# Design review: a minibinder against Porphyromonas RecX

The target is the regulatory protein RecX from Porphyromonas, possibly a single domain of it: MKTEEELLNRMQAYCARTEHCRSEVAAKLRQAGTDELMIERLLQRLVEDRFIDEDRFARAYARDKYRFNGWGPKRIALELVKRHIPDSIIGSTLLDLEEGEDKIEDNLPRLLERKLRSIKDTDDRGRLHRLVRWAVGRGFEYEQVMREASRLLRKGYEEDS

The starting design is a 63-residue minibinder: GLTKEEVIEKLKEVVEIARELKRLGSNDAEKKKYINDVIFAAYAGGFQIDPEVKALLKELKAI

Predicted starting complex, target first:
């Protein structure tokens, strides 16, 4: 039988290792068989002591997925919504995401180049279609993807001529 | 969801709200929430790539 204090200490350690949102900590406590009233008390205490900070979580999550997983803003926003992050936090997070070296205009072309190397189609129309479909699926905006992918395939065409 | 033109109109409004809040030293939570909700709408619609939307978002960030 686990006391509220024992569970608090465990969740403090869990949150200290990496950022977690309220919904992730609640799910972990439910898996441990914790009743809902105790879960709410524990979440409140973790938030009060800054072990859970959803603004801090959202920023870390968005940067990690954008930078290391190549996710576009639409997918990042959707996943934050699924985690019950307030829309206002999501808005400020996405506004700040592209600081410095993480600008979409710098990263999308590199992402497209890497993916293009794996596409086996023999004509440019087929290659463009698969590349655009793939990048839109990752949460990038269609018009931006189309523009950058078309530019990339024209560049390759010119070099091969 | 909102159209790009509706988002642009709302972004212009929240830029002025953000400037007013800064000038007054205000922490009006309802107005700040509205500002951030409009930013979310711009990204959720994918409108952040539009030059006018981008300029407005950059202006908001500078405030």
């Amino acid at each position: 039988m686990k006391t509220e204090e024992e569970l608090l200490n465990r969740m403090q350690a869990y949150c200290a290792r990496t950022e977690h949102c309220r919904s992730e900590v609640a799910a972990k406590l439910r898996q441990a068989g914790t009743d809902e009233l105790m879960i709410e008390r524990l979440l409140q205490r973790l938030v009060e002591d800054r072990f859970i900070d959803e603004d801090r979580f959202a920023r870390a999550y968005a940067r990690d997925k954008y930078r290391f997983n190549g996710w576009g803003p639409k997918r990042i926003a959707l996943e934050l919504v699924k985690r019950h992050i307030p829309d206002s936090i999501i808005g400020s997070t996405l506004l700040d995401l592209e600081e410095g070296e993480d600008k979409i205009e710098d990263n999308l072309p590199r992402l497209l180049e890497r993916k293009l190397r794996s596409i086996k189609d023999t004509d440019d129309r087929g290659r463009l279609h698969r590349l655009v479909r793939w990048a839109v699926g990752r949460g990038f905006e269609y018009e931006q993807v189309m523009r950058e992918a078309s530019r990339l395939l024209r560049k390759g065409y010119e070099e091969d001529s | 969801g909102l159209t790009k033109e509706e988002v642009i109109e709302k972004l212009k409004e929240v830029v002025e709200i953000a400037r007013e809040l800064k000038r007054l030293g205000s922490n009006d939570a309802e107005k700040k929430k509205y500002i951030n909700d409009v930013i979310f709408a711009a990204y959720a619609g994918g409108f952040q790539i539009d030059p006018e939307v981008k300029a407005l978002l950059k202006e908001l960030k500078a405030i």

Every structure and binding outcome here is computed, not measured.

The binder rests mainly on its second helix. Its Asn36 lies against target Ser88 and Ser92, Ile39 against Gly91 and Leu95, and Phe40 against Asp87 and Ile90. Binder Tyr43 sits among target Pro73, Leu94 and Leu95, hydrogen-bonding to the Leu94 backbone. In the following loop, binder Ile49 meets target Glu141, Glu143 and Gln144. From the third helix, binder Leu57 and Lys61 cover target Leu95.

Each step mutates the incumbent, the best design so far, and is judged against it.

## The second helix and its adjoining loop

The D37L/F40D variant, modelled with the target, is seemingly a weaker binder. It has no reliable placement and is dropped. Binder Asp37 only grazed target Asp87 and Ser88, whereas the Phe40 ring packed against the target. A carboxylate replacing that ring may repel target Asp87, though the two mutations are not separated.

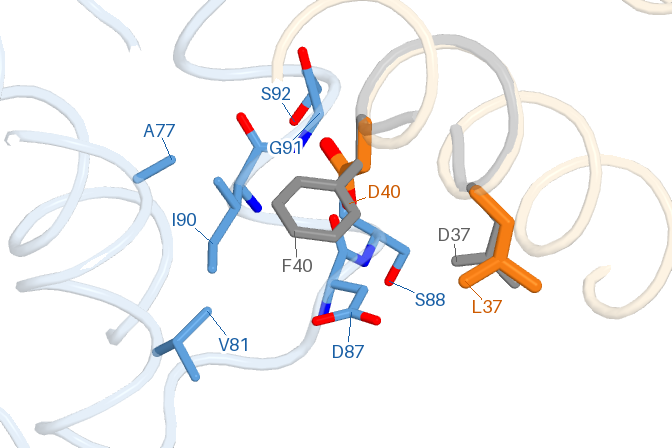
D37L/F40D on the earlier pose, with old side chains gray, new ones orange, and target residues including Asp87, Ser88 and Ile90 blue. The close-ups each come from a single predicted structure, whose polar contacts are dashed; the text counts only contacts that most of the models share.

For predicted binding, A44D/G45E is harmful. Binder Ala44 only brushed target Lys74, and Gly45 had no lasting contact, yet the variant cannot be placed with confidence. Two more acids may suit this largely acidic site poorly, or the helix end may need glycine's flexibility.

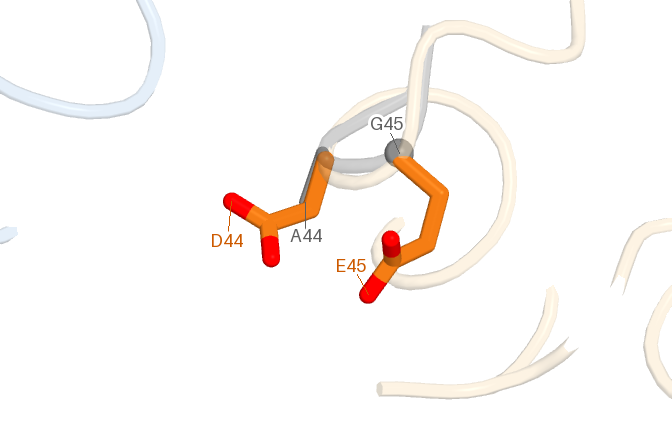
A44D/G45E laid onto the earlier pose.

Under F47Y/Q48R, predicted affinity goes up. Binder Gln48 hardly reached target Pro73. Arg48 lies against target Pro73, Ile104 and Glu141, forms salt bridges with Glu98 and Glu141, and hydrogen-bonds to Gln144. Charge pairing is a plausible reason, but Tyr47 may contribute despite having no stable contact. Both mutations are carried forward.

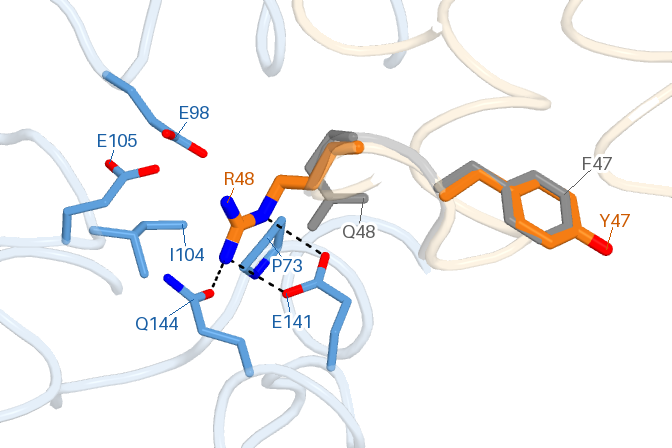
F47Y/Q48R with target Pro73, Glu98, Glu141 and Gln144.

## The aromatic face of the second helix

F40Y seems to enhance modelled affinity and joins the incumbent. The ring keeps target Asp87 and Ile90 but leaves Val81, which Phe40 had come to touch. Binder Tyr43 gains packing on target Pro73, and binder Lys61 a hydrogen bond to the target Glu98 backbone. The new hydroxyl has no evident partner, so the cause is unclear.

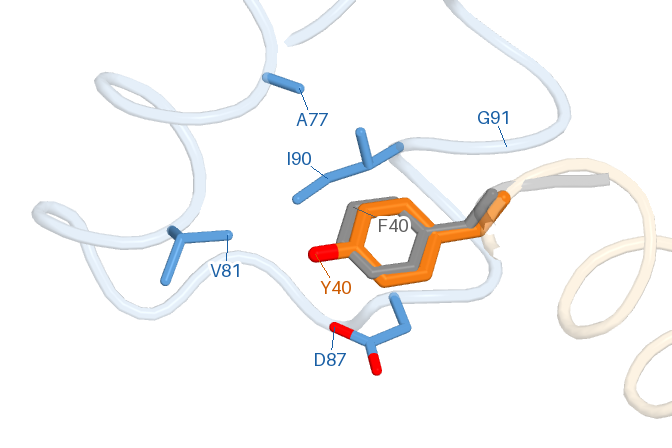
F40Y with target Val81, Asp87 and Ile90.

The Y40W variant is predicted to be a far weaker binder. Where binder Tyr40 rested on target Asp87 and Ile90, tryptophan yields no dependable complex. Its double ring is probably too bulky to lie against this target helix.

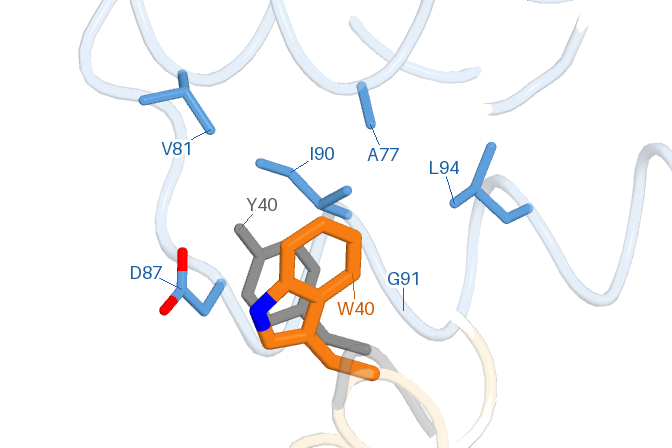
Y40W with target Val81, Asp87, Ile90 and Leu94.

For computed binding, Y40L is very harmful. The binder's placement again becomes uncertain. Leucine is hydrophobic but branched, which suggests that the surface at target Asp87 and Ile90 prefers a flat ring.

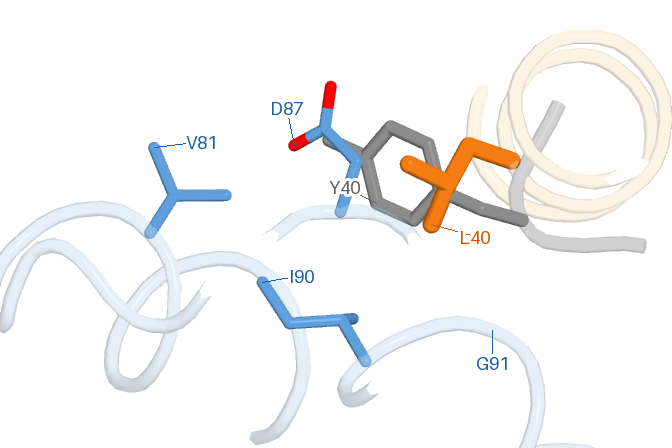
Y40L with target Val81, Asp87 and Ile90.

Under Y40E/Y43F, expected affinity goes down sharply. No trustworthy pose emerges. Glutamate would bring negative charge beside target Asp87, and phenylalanine lacks the hydroxyl that could bond to the target Leu94 backbone. Either change may be responsible.

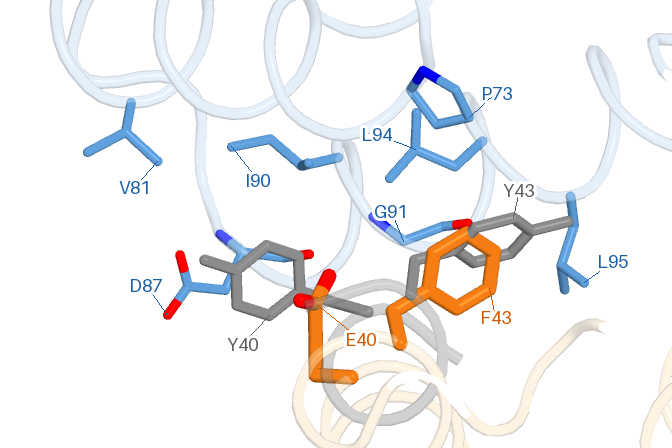
Y40E/Y43F with target Pro73, Asp87, Ile90 and Leu94.

## The loop and the neighbouring rings

R48F seems to diminish predicted affinity greatly. The ring touches target Pro73 and Glu141 but cannot reproduce arginine's salt bridge to Glu141 or hydrogen bond to Gln144. Binder Tyr43 and Lys61 also lose their bonds to the target backbone. Packing alone apparently cannot replace a positive charge here.

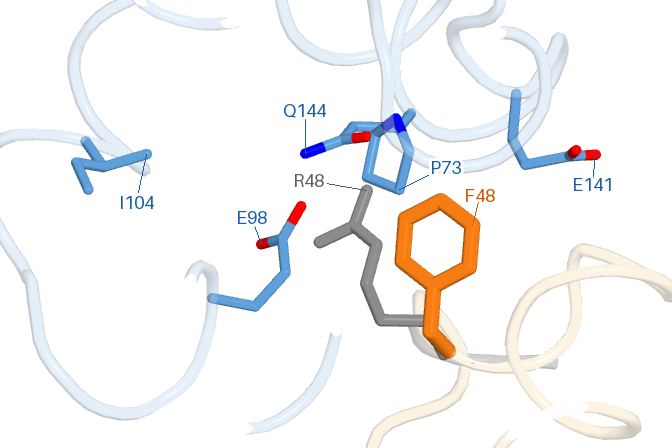
R48F with target Pro73, Glu141 and Gln144.

Modelled with the target, Y40S/Y43R looks a much weaker binder. It removes both rings that covered the target from Asp87 to Leu95, and no convincing pose remains. Lost nonpolar packing is the likely cause, with each mutation's share unknown.

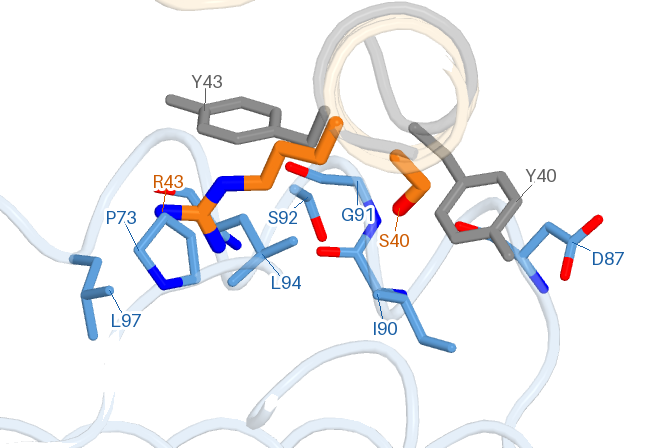
Y40S/Y43R on the earlier pose, with target Pro73, Asp87, Ile90 and Leu94.

Y40S alone is very harmful to predicted binding. Even with binder Tyr43 intact, the complex is poorly defined. Serine's hydroxyl is apparently no substitute for a ring that reaches target Ile90.

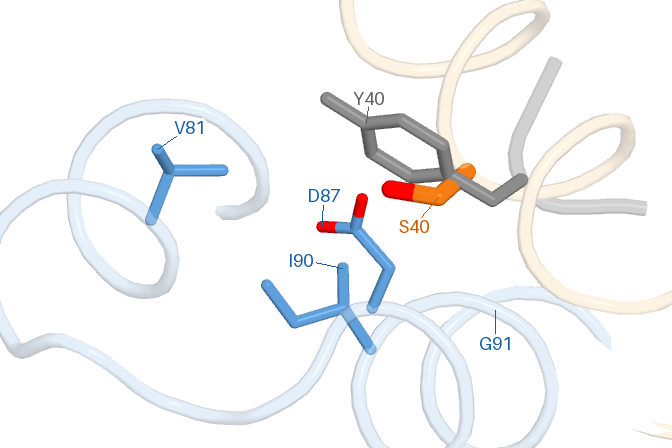
Y40S with target Val81, Asp87 and Ile90.

Under Y47F, computed affinity falls steeply. This reversion removes only a hydroxyl from a binder loop residue with no persistent target contact, yet the binder can no longer be placed reliably. Tyr47 therefore matters in its own right, perhaps by shaping the loop, though the contacts do not explain it.

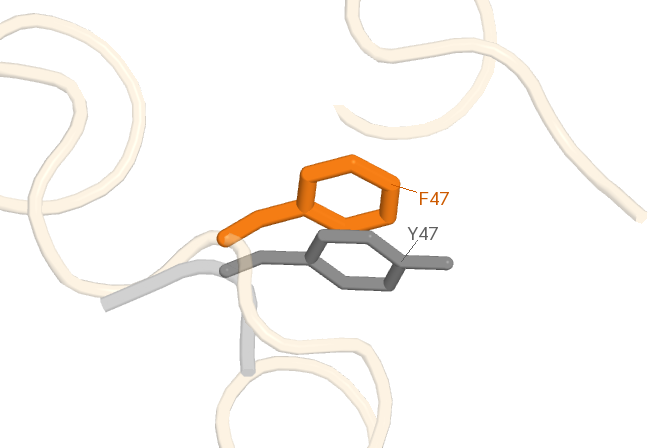
Y47F, with no target residue near enough to draw.

## Around target Asp87 and Glu141

D37T seems to enhance predicted affinity and is carried forward. In the incumbent, binder Asp37 hydrogen-bonded to the target Ser88 backbone, while threonine merely skims Asp87 and Ser88. Removing an acid beside target Asp87 may outweigh that lost bond. Binder Tyr43 also moves its hydrogen bond from target Leu94 to Glu98, and binder Lys61 gains a salt bridge with target Asp96.

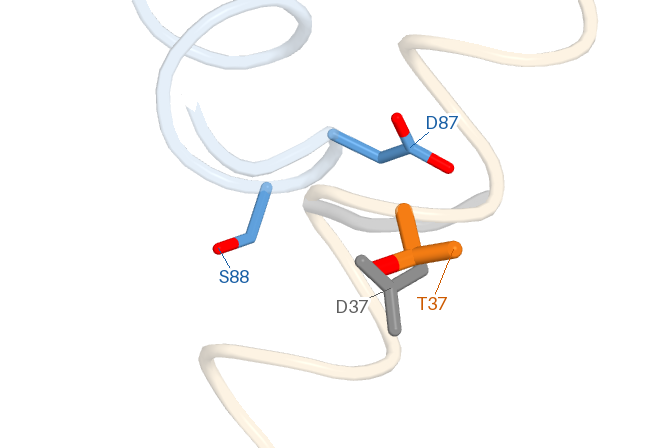
D37T with target Asp87 and Ser88.

The Y40F variant, as modelled, is seemingly no different as a binder. Both rings lie against target Val81, Asp87 and Ile90, so the hydroxyl looks dispensable in this background. The incumbent keeps Tyr40.

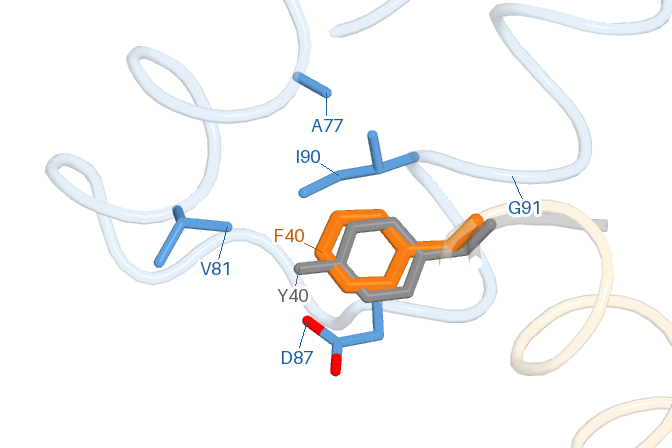
Y40F with target Val81, Asp87 and Ile90.

For expected binding, R48F/I49D is severely harmful. The variant finds no clear pose. It gives up binder Arg48's salt bridges and puts an acid where Ile49 met target Glu141, Glu143 and Gln144. Repulsion is plausible, but R48F was already very damaging alone, so the cost of I49D is unknown.

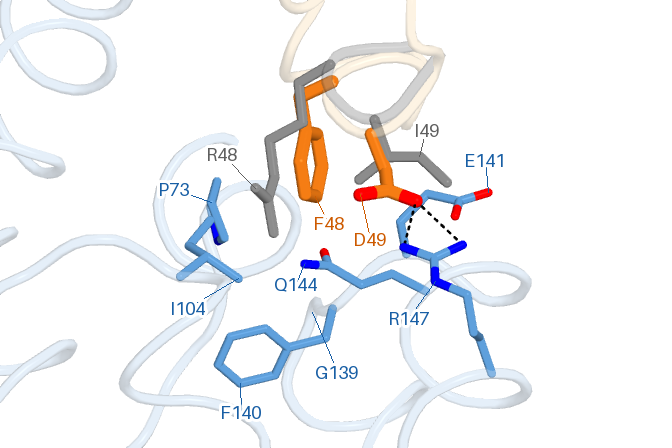
R48F/I49D with target Pro73, Glu141 and Gln144.

Under T37H, predicted affinity drops a long way. Histidine gains a hydrogen bond to target Asp87, which threonine scarcely touched, so the contacts do not account for the loss. The position may simply favor a small side chain.

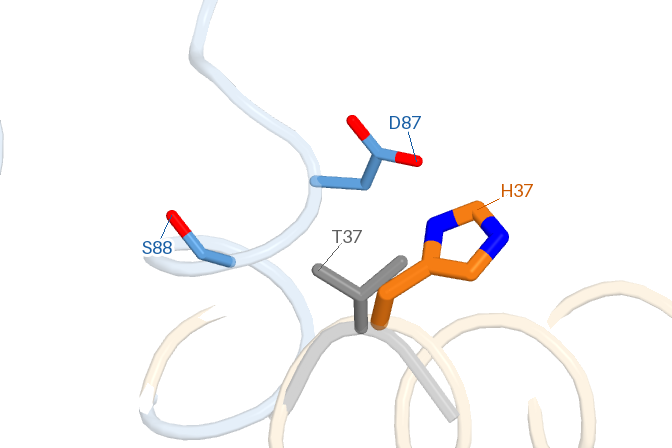
T37H with target Asp87 and Ser88.

## The third helix and the rest of the binder

K54L seems to diminish modelled affinity substantially. Binder Lys54 formed a salt bridge with target Glu105, whereas leucine rests against Glu98 with no charge to offer. Binder Ile39 and Tyr43 lose target Leu95, and binder Arg48 comes near the like-charged target Arg147. The lysine may help hold the whole interface in register.

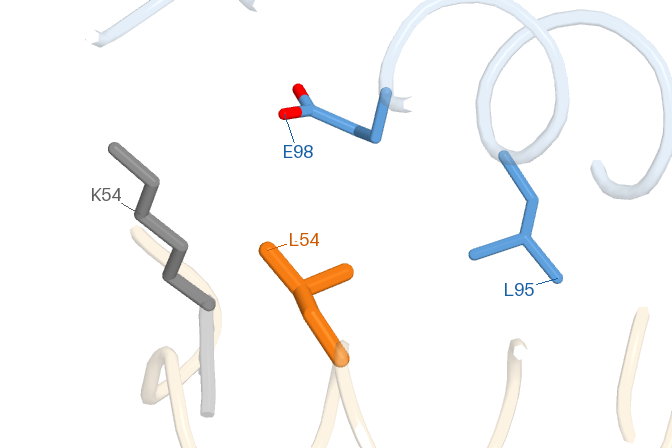
K54L with target Leu95 and Glu98, the old binder laid onto the new pose.

The T3S/Y40F variant, modelled in complex, is seemingly a stronger binder and becomes the incumbent. Binder position 3 has no lasting target contact before or after, and Phe40 keeps tyrosine's partners. Binder Lys54 gains target Leu95 and a salt bridge to Glu98, while binder Arg48 loses its own bridge to that glutamate. Y40F alone made little difference, which points to T3S or the combination, although no direct contact explains how.

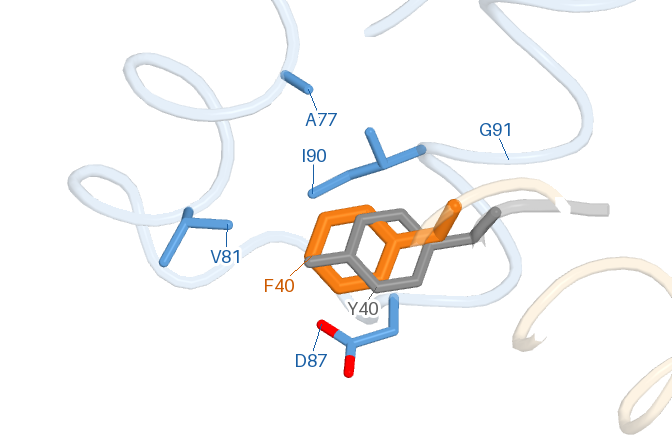
Y40F with target Val81, Asp87, Ile90 and Gly91.

## The whole interface

The best design carries T3S/D37T/F47Y/Q48R and is predicted to bind far better than the start, with a confidently modelled interface: GLSKEEVIEKLKEVVEIARELKRLGSNDAEKKKYINTVIFAAYAGGYRIDPEVKALLKELKAI

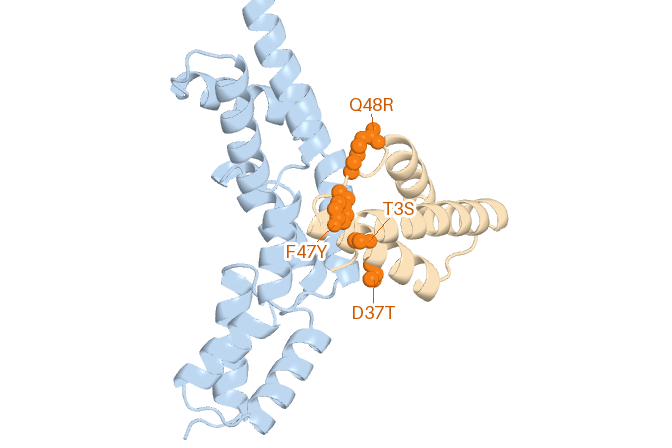
The final complex, with the target pale blue, the binder pale orange, and side chains that differ from the start as orange spheres.

The predictions favor two aromatic rings on the binder's second helix. Position 40 wants phenylalanine or tyrosine against target Val81, Asp87 and Ile90. Binder Tyr43, never mutated alone, covers target Pro73, Leu94 and Leu95 and hydrogen-bonds to Glu98. Binder Asn36, Ile39 and Leu57 complete the packing.

Around that core, the models favor positive side chains facing the target's acids: binder Arg48 by target Glu141 and Glu143, and binder Lys54 paired with target Glu98. The untested binder Lys61 pairs with target Asp96, though it also lies near target Arg59. The models also prefer a small, neutral threonine at binder position 37 and tyrosine at 47, despite their scant contact.

On these predictions, avoid tryptophan, leucine or serine at binder position 40, histidine at 37, phenylalanine at 47, and hydrophobic replacements for Arg48 or Lys54. New acids also look unfavorable: every variant that adds one fares worse, although each carries a second mutation.